Researcher: A phenylalanine on one of the target's helices sits amid a largely hydrophobic patch, with a nanobody modelled against it. The target is a RiboL-PSP-HEPN domain-containing protein from the Bacteroidota/Chlorobiota group.

Target sequence: MKNKEALDSIESCVDELQRIFHLIEGFGHTSPIVPFLTNYAIVKSCGTVEFCFKTIISDIHSEQSPQIVNYVDSTIRNSSMNPSLDNICKTLKKFDTSWNDIFKDKLKAHEDTQRIKSSLDSLNTARNTFAHGQTPPSSFENIRTYFKDTVEVLKILDDVVGS

Starting nanobody: QVQLVESGGGLVQAGGSLRLSCGASGTGFSILAMGWYRQASGKQRELVASIILNILIYYADSVKGRFTISRDNAKNTVYLQMNSLKPEDTAVYYCKAAPQRRGEINFYWGQGTQVTVSS

Computed backbone of the complex, before any changes:
Amino acid sequence: MKNKEALDSIESCVDELQRIFHLIEGFGHTSPIVPFLTNYAIVKSCGTVEFCFKTIISDIHSEQSPQIVNYVDSTIRNSSMNPSLDNICKTLKKFDTSWNDIFKDKLKAHEDTQRIKSSLDSLNTARNTFAHGQTPPSSFENIRTYFKDTVEVLKILDDVVGS
Amino acid sequence: QVQLVESGGGLVQAGGSLRLSCGASGTGFSILAMGWYRQASGKQRELVASIILNILIYYADSVKGRFTISRDNAKNTVYLQMNSLKPEDTAVYYCKAAPQRRGEINFYWGQGTQVTVSS
């Protein structure tokens, strides 16, 4: 992964998920703390994916005119949007339709394409369920898997825009 | 290696207040979780309140709105402010902490402090 800030954010999230894993082991899987830690993991993971996708796309414009940088920052970097596959594709199209085509092709060519796409959708669904005041059905181990798989989507994105 | 020292227990009338404290002694660790359990006579030990990852605060339903957990990171000390105490709060209160040292996380217990709430 070429984008340094995205890589650092991913590594920070992996470390946090590892700490949560060990805390769950120590509290015990039936502890009333486990749902709290799982909800925190959902928010942290999905927020990390959102930050990474916006940062990866925004940073390649950092050497443009101040007016272009300001436009990209206000509409992408500092925007609020779910990191769904649809929103990633829509954002790529705003800059270059060939980027979106290449991204979709590389995603389709990935050995585990169905799993990583499903994991991204499941992570967004878990965050939306929690945000609506409901208990997501996902276990902490589900969230770890979803985040690991969505990192593969972010690697493809970084490769496409950094080429 | 890590020692937990509790204080602040005692006898109090119903409706009264107590403040428990628990300090973690030693060096070379950061504490990922600190909190309080209680065990009433003949009952199982239950989680009362905990601060986890310095940002998550858990309270048992039975104490919400009456108890407040707080932490002094510089002293590695957790406090439990117990207001509007009820006879049902009578128990031995135990501090529990999860220090992280060189990537390893272990859980430690304090010796316990008695809280008695008279009617």

Modeller: That is target F27, numbering sequentially along each chain rather than by an antibody scheme. Every structure here is computed, and every verdict on binding comes from a prediction, not a measurement.

Researcher: The first step puts I52T and Y58E into the nanobody's CDR2. What happens?

Modeller: The pair is predicted to impair binding severely. I52 lies against target F27 and I33, and Y58 covers P32, I33 and F36; the variant has no reliable placement. Polar and charged groups probably suit this greasy surface poorly, though neither mutation is tested alone.

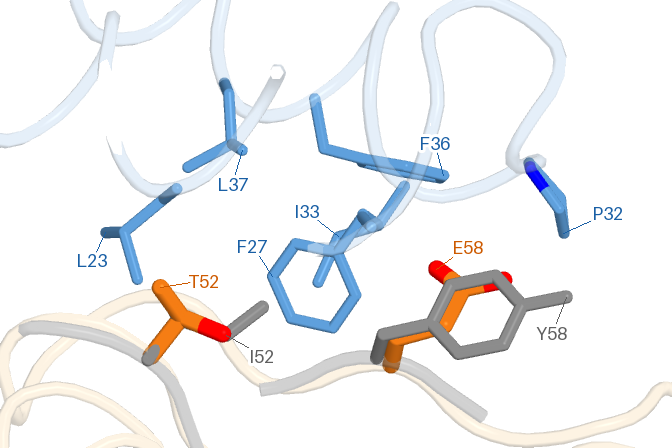
I52T and Y58E near target F27, P32, I33 and F36, with old side chains gray, new ones orange and target residues blue. Here and below, any dashes link polar atoms that lie close in one sampled model; the description keeps to bonds found in a majority of the models.

Researcher: And L53F with Y58S, also in CDR2?

Modeller: The modelled interaction gets far weaker. L53 originally meets target L23 and Y40, but the variant cannot be positioned with confidence. Both steps so far remove Y58, which suggests, without proving, that its ring matters.

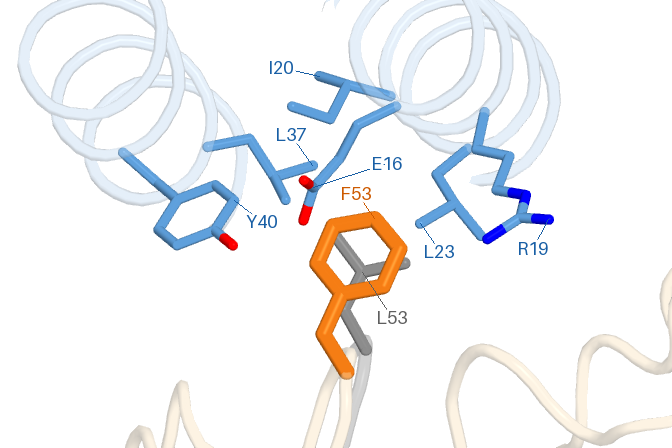
L53F beside target R19, I20, L23 and Y40.

Researcher: What about L56I, in the same loop?

Modeller: It is predicted to improve binding. Leucine reaches only target Y40, whereas isoleucine also touches F36 and L37, and binder I105 picks up R19. Branching nearer the backbone seems to fit this helix face better. L56I enters the working design.

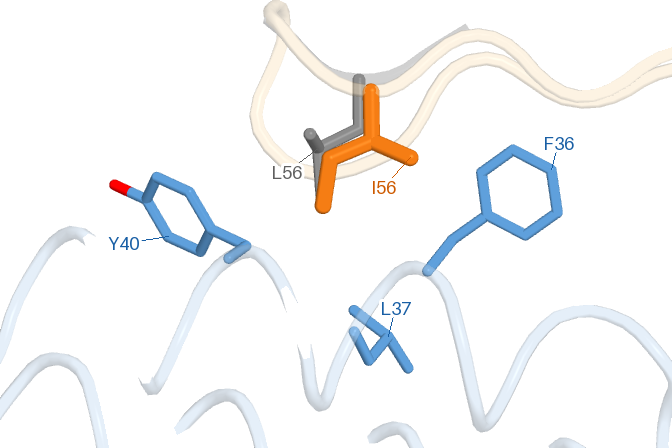
L56I with target F36, L37 and Y40.

Researcher: How does F107W in CDR3 fare?

Modeller: It is predicted to be tolerated, with no real gain. Either ring rests on target L23, G26 and F27, so the extra bulk finds no new partner. F107 stays.

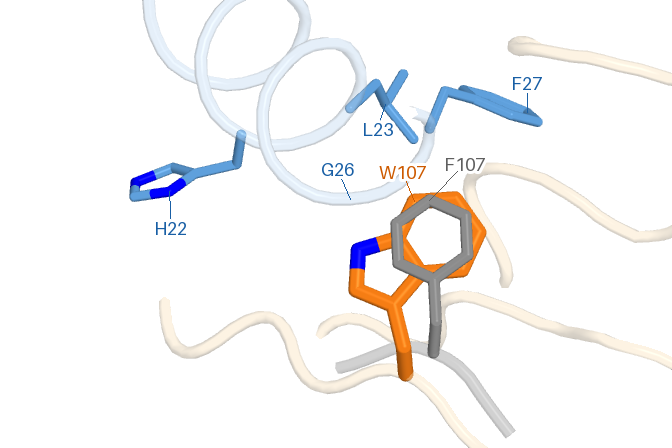
F107W alongside target L23, G26 and F27.

Researcher: Back in CDR2, what do I52F and I55M do together?

Modeller: They are predicted to destabilize the complex greatly. F52 keeps target F27 and I33 and adds L37, which binder I56 loses. M55 meets Y40 just as isoleucine does, and binder Y37 gains F27. These contacts don't explain so large a drop.

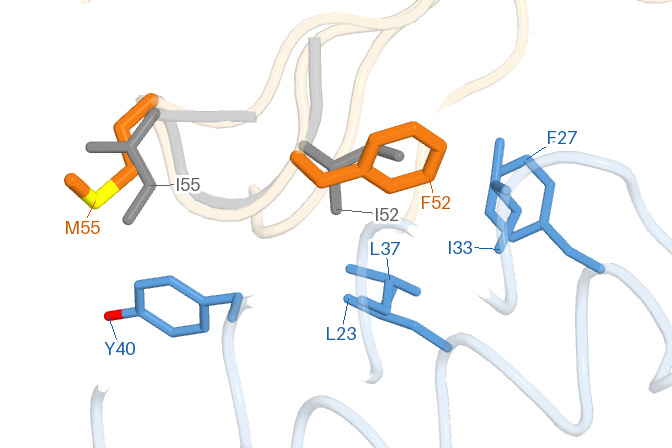
I52F and I55M near target F27, I33, L37 and Y40.

Researcher: And I52F alone?

Modeller: That is enough to make the modelled interaction much weaker. Again F52 takes target L37 from I56, while binder Y37 and K96 gain F27 and L53 gains I20. I infer that the ring is too bulky and shifts its neighbours; extra contacts need not mean a better fit. I52 remains.

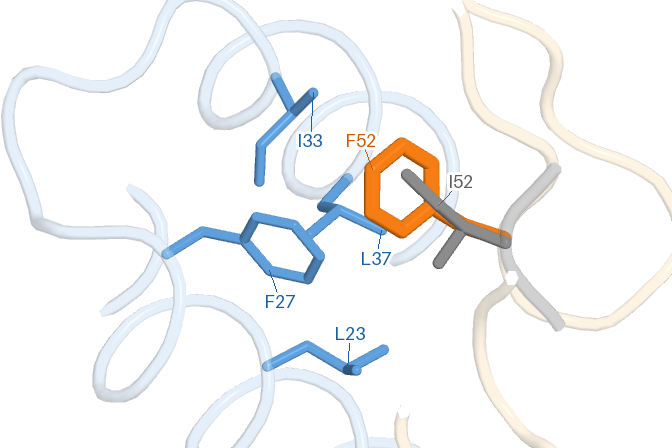
I52F among target L23, F27, I33 and L37.

Researcher: What does I55V do by itself?

Modeller: Predicted binding is essentially unchanged. Valine still leans on target Y40, so isoleucine's additional carbon appears dispensable. The working design keeps I55.

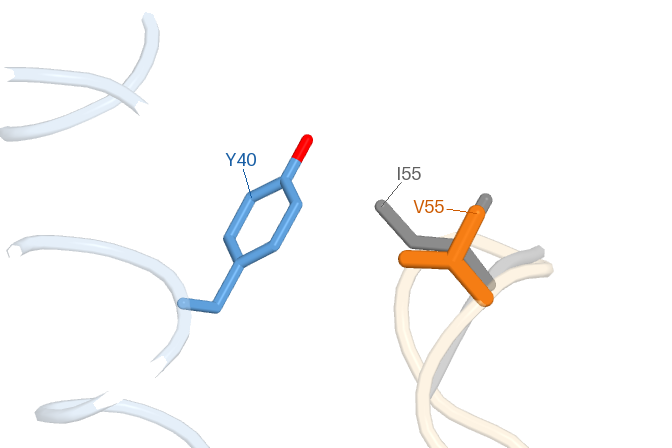
I55V next to target Y40.

Researcher: Suppose I56T is combined with K96Y, in CDR3?

Modeller: That is predicted to be highly damaging. T56 holds target F36 but lets go of Y40 and L37, the latter now met by binder I52. Y96 reaches F27, where lysine only grazes G26, and binder A33 loses F27. Either a hydroxyl among hydrophobic residues or crowding at F27 could be responsible.

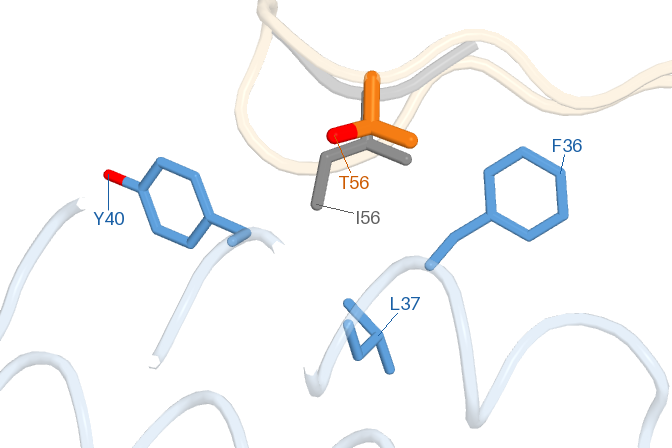
I56T facing target F36, L37 and Y40.

Researcher: What about L32W in CDR1 with I105V in CDR3?

Modeller: Together they are predicted to impair binding sharply. L32 normally contacts target R19 and L23, and I105 contacts R19 and H22, but this variant has no trustworthy pose. Tryptophan may be too large, or valine too short.

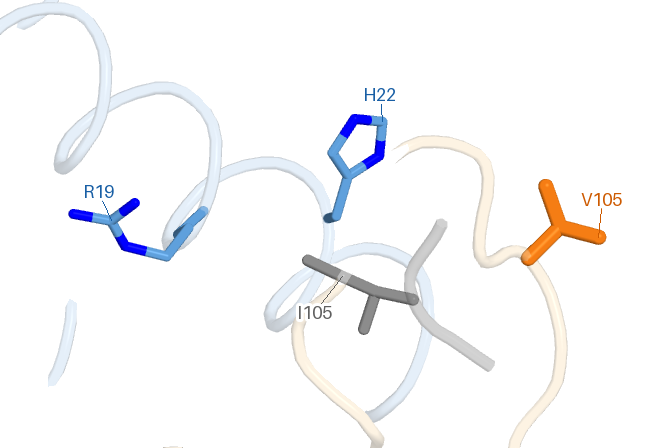
I105V near target R19 and H22, with the variant laid onto the earlier design's pose.

Researcher: And S50L with I52V, both in CDR2?

Modeller: This pair is predicted to stabilize the complex. Serine hardly reaches target F27, whereas L50 nestles against F27 and I33. V52 retains both of those and adds L37, and framework L47 gains P32. Leucine plausibly fills a hydrophobic gap while valine makes room, though their contributions can't be separated. Both are carried forward.

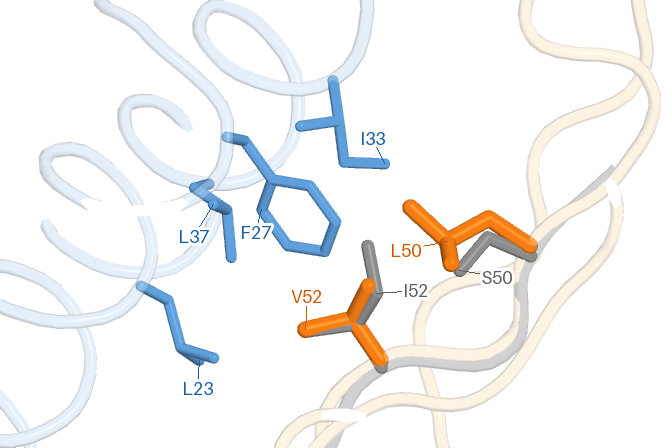
S50L and I52V with target L23, F27, I33 and L37.

Researcher: What does L32F do in CDR1?

Modeller: The modelled interaction becomes far weaker. Leucine's fit against target R19 and L23 gives way to an uncertain placement of the nanobody. Along with the L32W variant, this suggests an aromatic ring doesn't fit here. L32 stays.

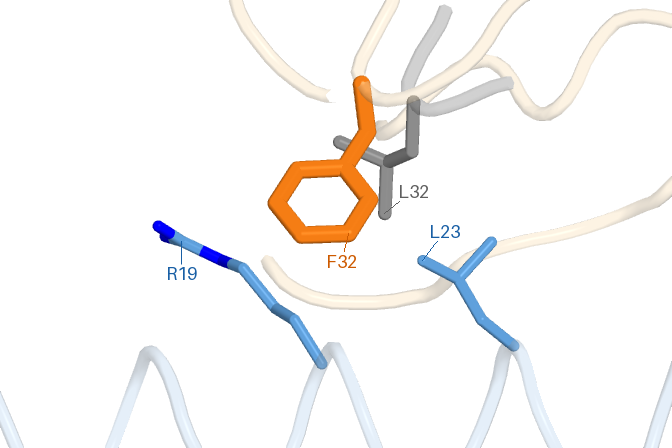
L32F beside target R19 and L23.

Researcher: How about L53F again, now with Q100E in CDR3?

Modeller: The combination is predicted to be advantageous. F53 keeps target L23 and Y40 and extends to R19 and I20. E100 stays against R19, as glutamine does, but its negative charge adds a salt bridge. Both mutations join the working design, even though V52 loses F27 and I56 loses L37. Neither earns sole credit, but F53 can evidently be accommodated, which casts more suspicion on Y58S in the earlier pairing.

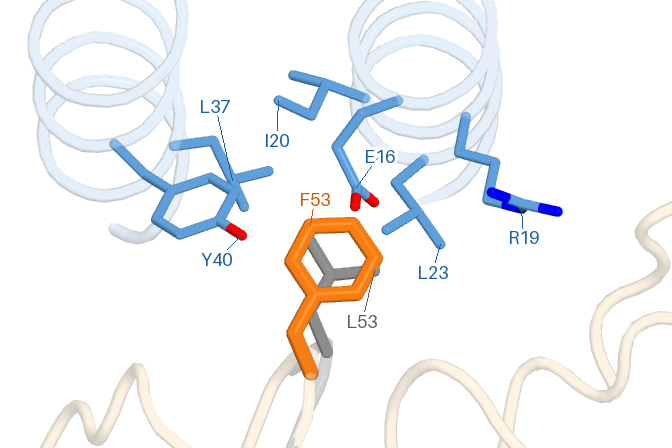
L53F amid target R19, I20, L23 and Y40.

Researcher: What follows from A33Y in CDR1 with L50V?

Modeller: They are predicted to destabilize the complex markedly. Y33 touches target F27, as alanine does, but V50 loses F27 and keeps only I33. Binder F107 also loses F27, and V52 loses I33. Tyrosine may be prying the surfaces apart, or valine leaving a gap.

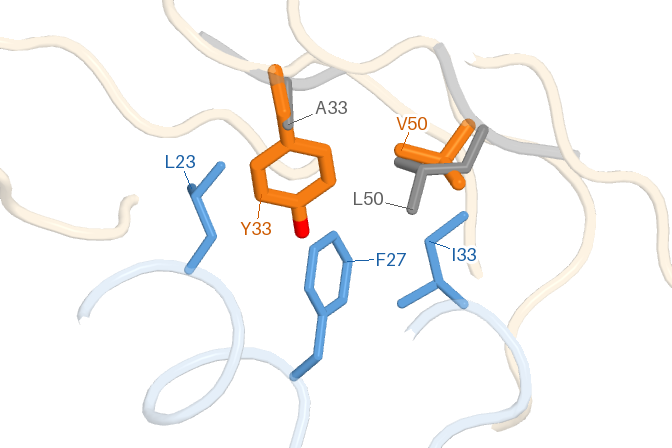
A33Y and L50V around target L23, F27 and I33.

Researcher: And A33Y with I56W?

Modeller: This is predicted to be very damaging. A33 against target F27 and I56 against F36 and Y40 are replaced by large rings, and no dependable pose emerges. Crowding is a reasonable guess, with A33Y a shared suspect that is never isolated.

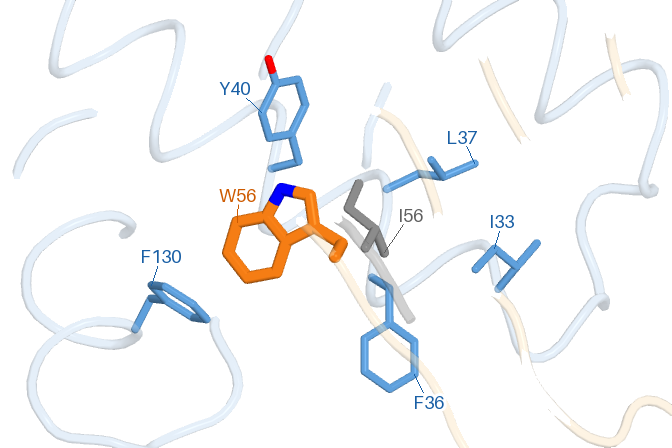
I56W near target I33, F36, L37 and Y40.

Researcher: What does I55V do in the present working design?

Modeller: Again it is predicted to be tolerated, without benefit. Valine now only brushes target Y40, while binder K96 gains a hydrogen bond to the backbone of G26. Position 55 seems peripheral, and I55 is retained.

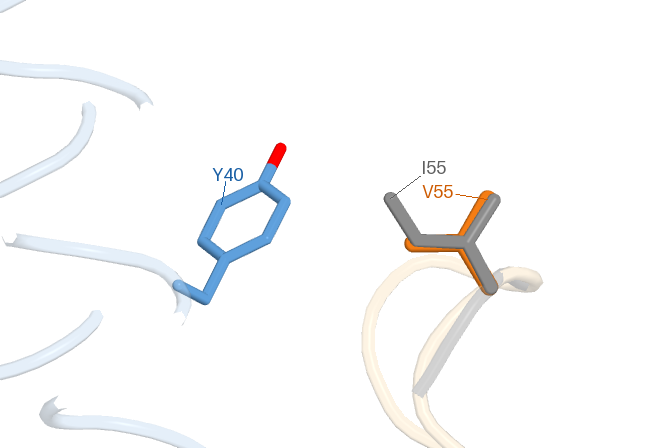
I55V beside target Y40.

Researcher: And I105K, in CDR3?

Modeller: It is predicted to impair binding, though less drastically than the other setbacks. Isoleucine lies against target R19 and H22; lysine loses R19 and scarcely meets H22, while binder K96 gains F27. Lost hydrophobic contact and a positive charge near arginine are plausible causes.

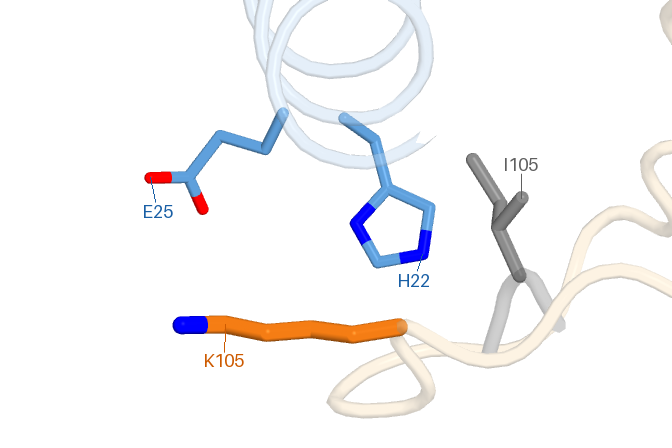
I105K near target H22 and E25, with the old binder laid onto the new pose.

Researcher: Which design comes out best overall?

Modeller: The one carrying S50L, I52V, L53F, L56I and Q100E. Its predicted binding is far better than the starting nanobody's, and its interface is modelled with confidence.

Final nanobody: QVQLVESGGGLVQAGGSLRLSCGASGTGFSILAMGWYRQASGKQRELVALIVFNIIIYYADSVKGRFTISRDNAKNTVYLQMNSLKPEDTAVYYCKAAPERRGEINFYWGQGTQVTVSS

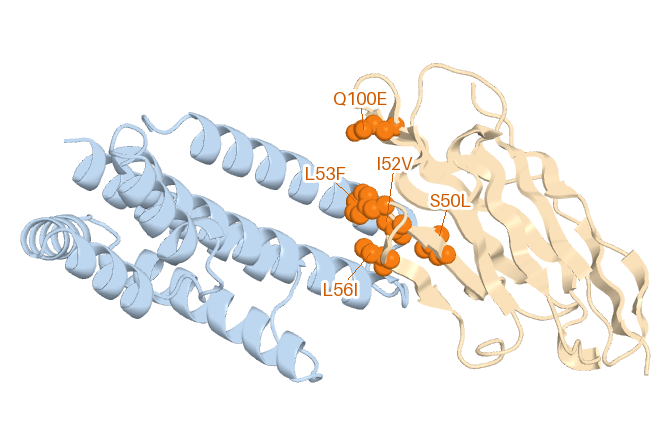
The whole final complex, with the target pale blue, the binder pale orange and side chains that differ from the start as orange spheres.

Researcher: So what does this target want from a binder?

Modeller: The predictions favor closely fitted hydrophobic side chains, mostly from CDR2. Around target F27, I33 and L37, that means leucine at binder position 50 and compact valine at 52, with small A33 and an aromatic at 107. Y58 covers target P32, I33 and F36, isoleucine at 56 fits F36 and Y40, and F53 spans R19 to Y40. Target R19 is served by glutamate at 100, flanked by aliphatic L32 and I105. Position 55 accepts isoleucine or valine.

The predictions argue against phenylalanine at 32 or 52 and lysine at 105. On evidence from paired mutations only, they also discourage large rings at 32, 33, 56 or 96, threonine at 52 or 56, shortening L50, and replacing Y58 with serine or glutamate.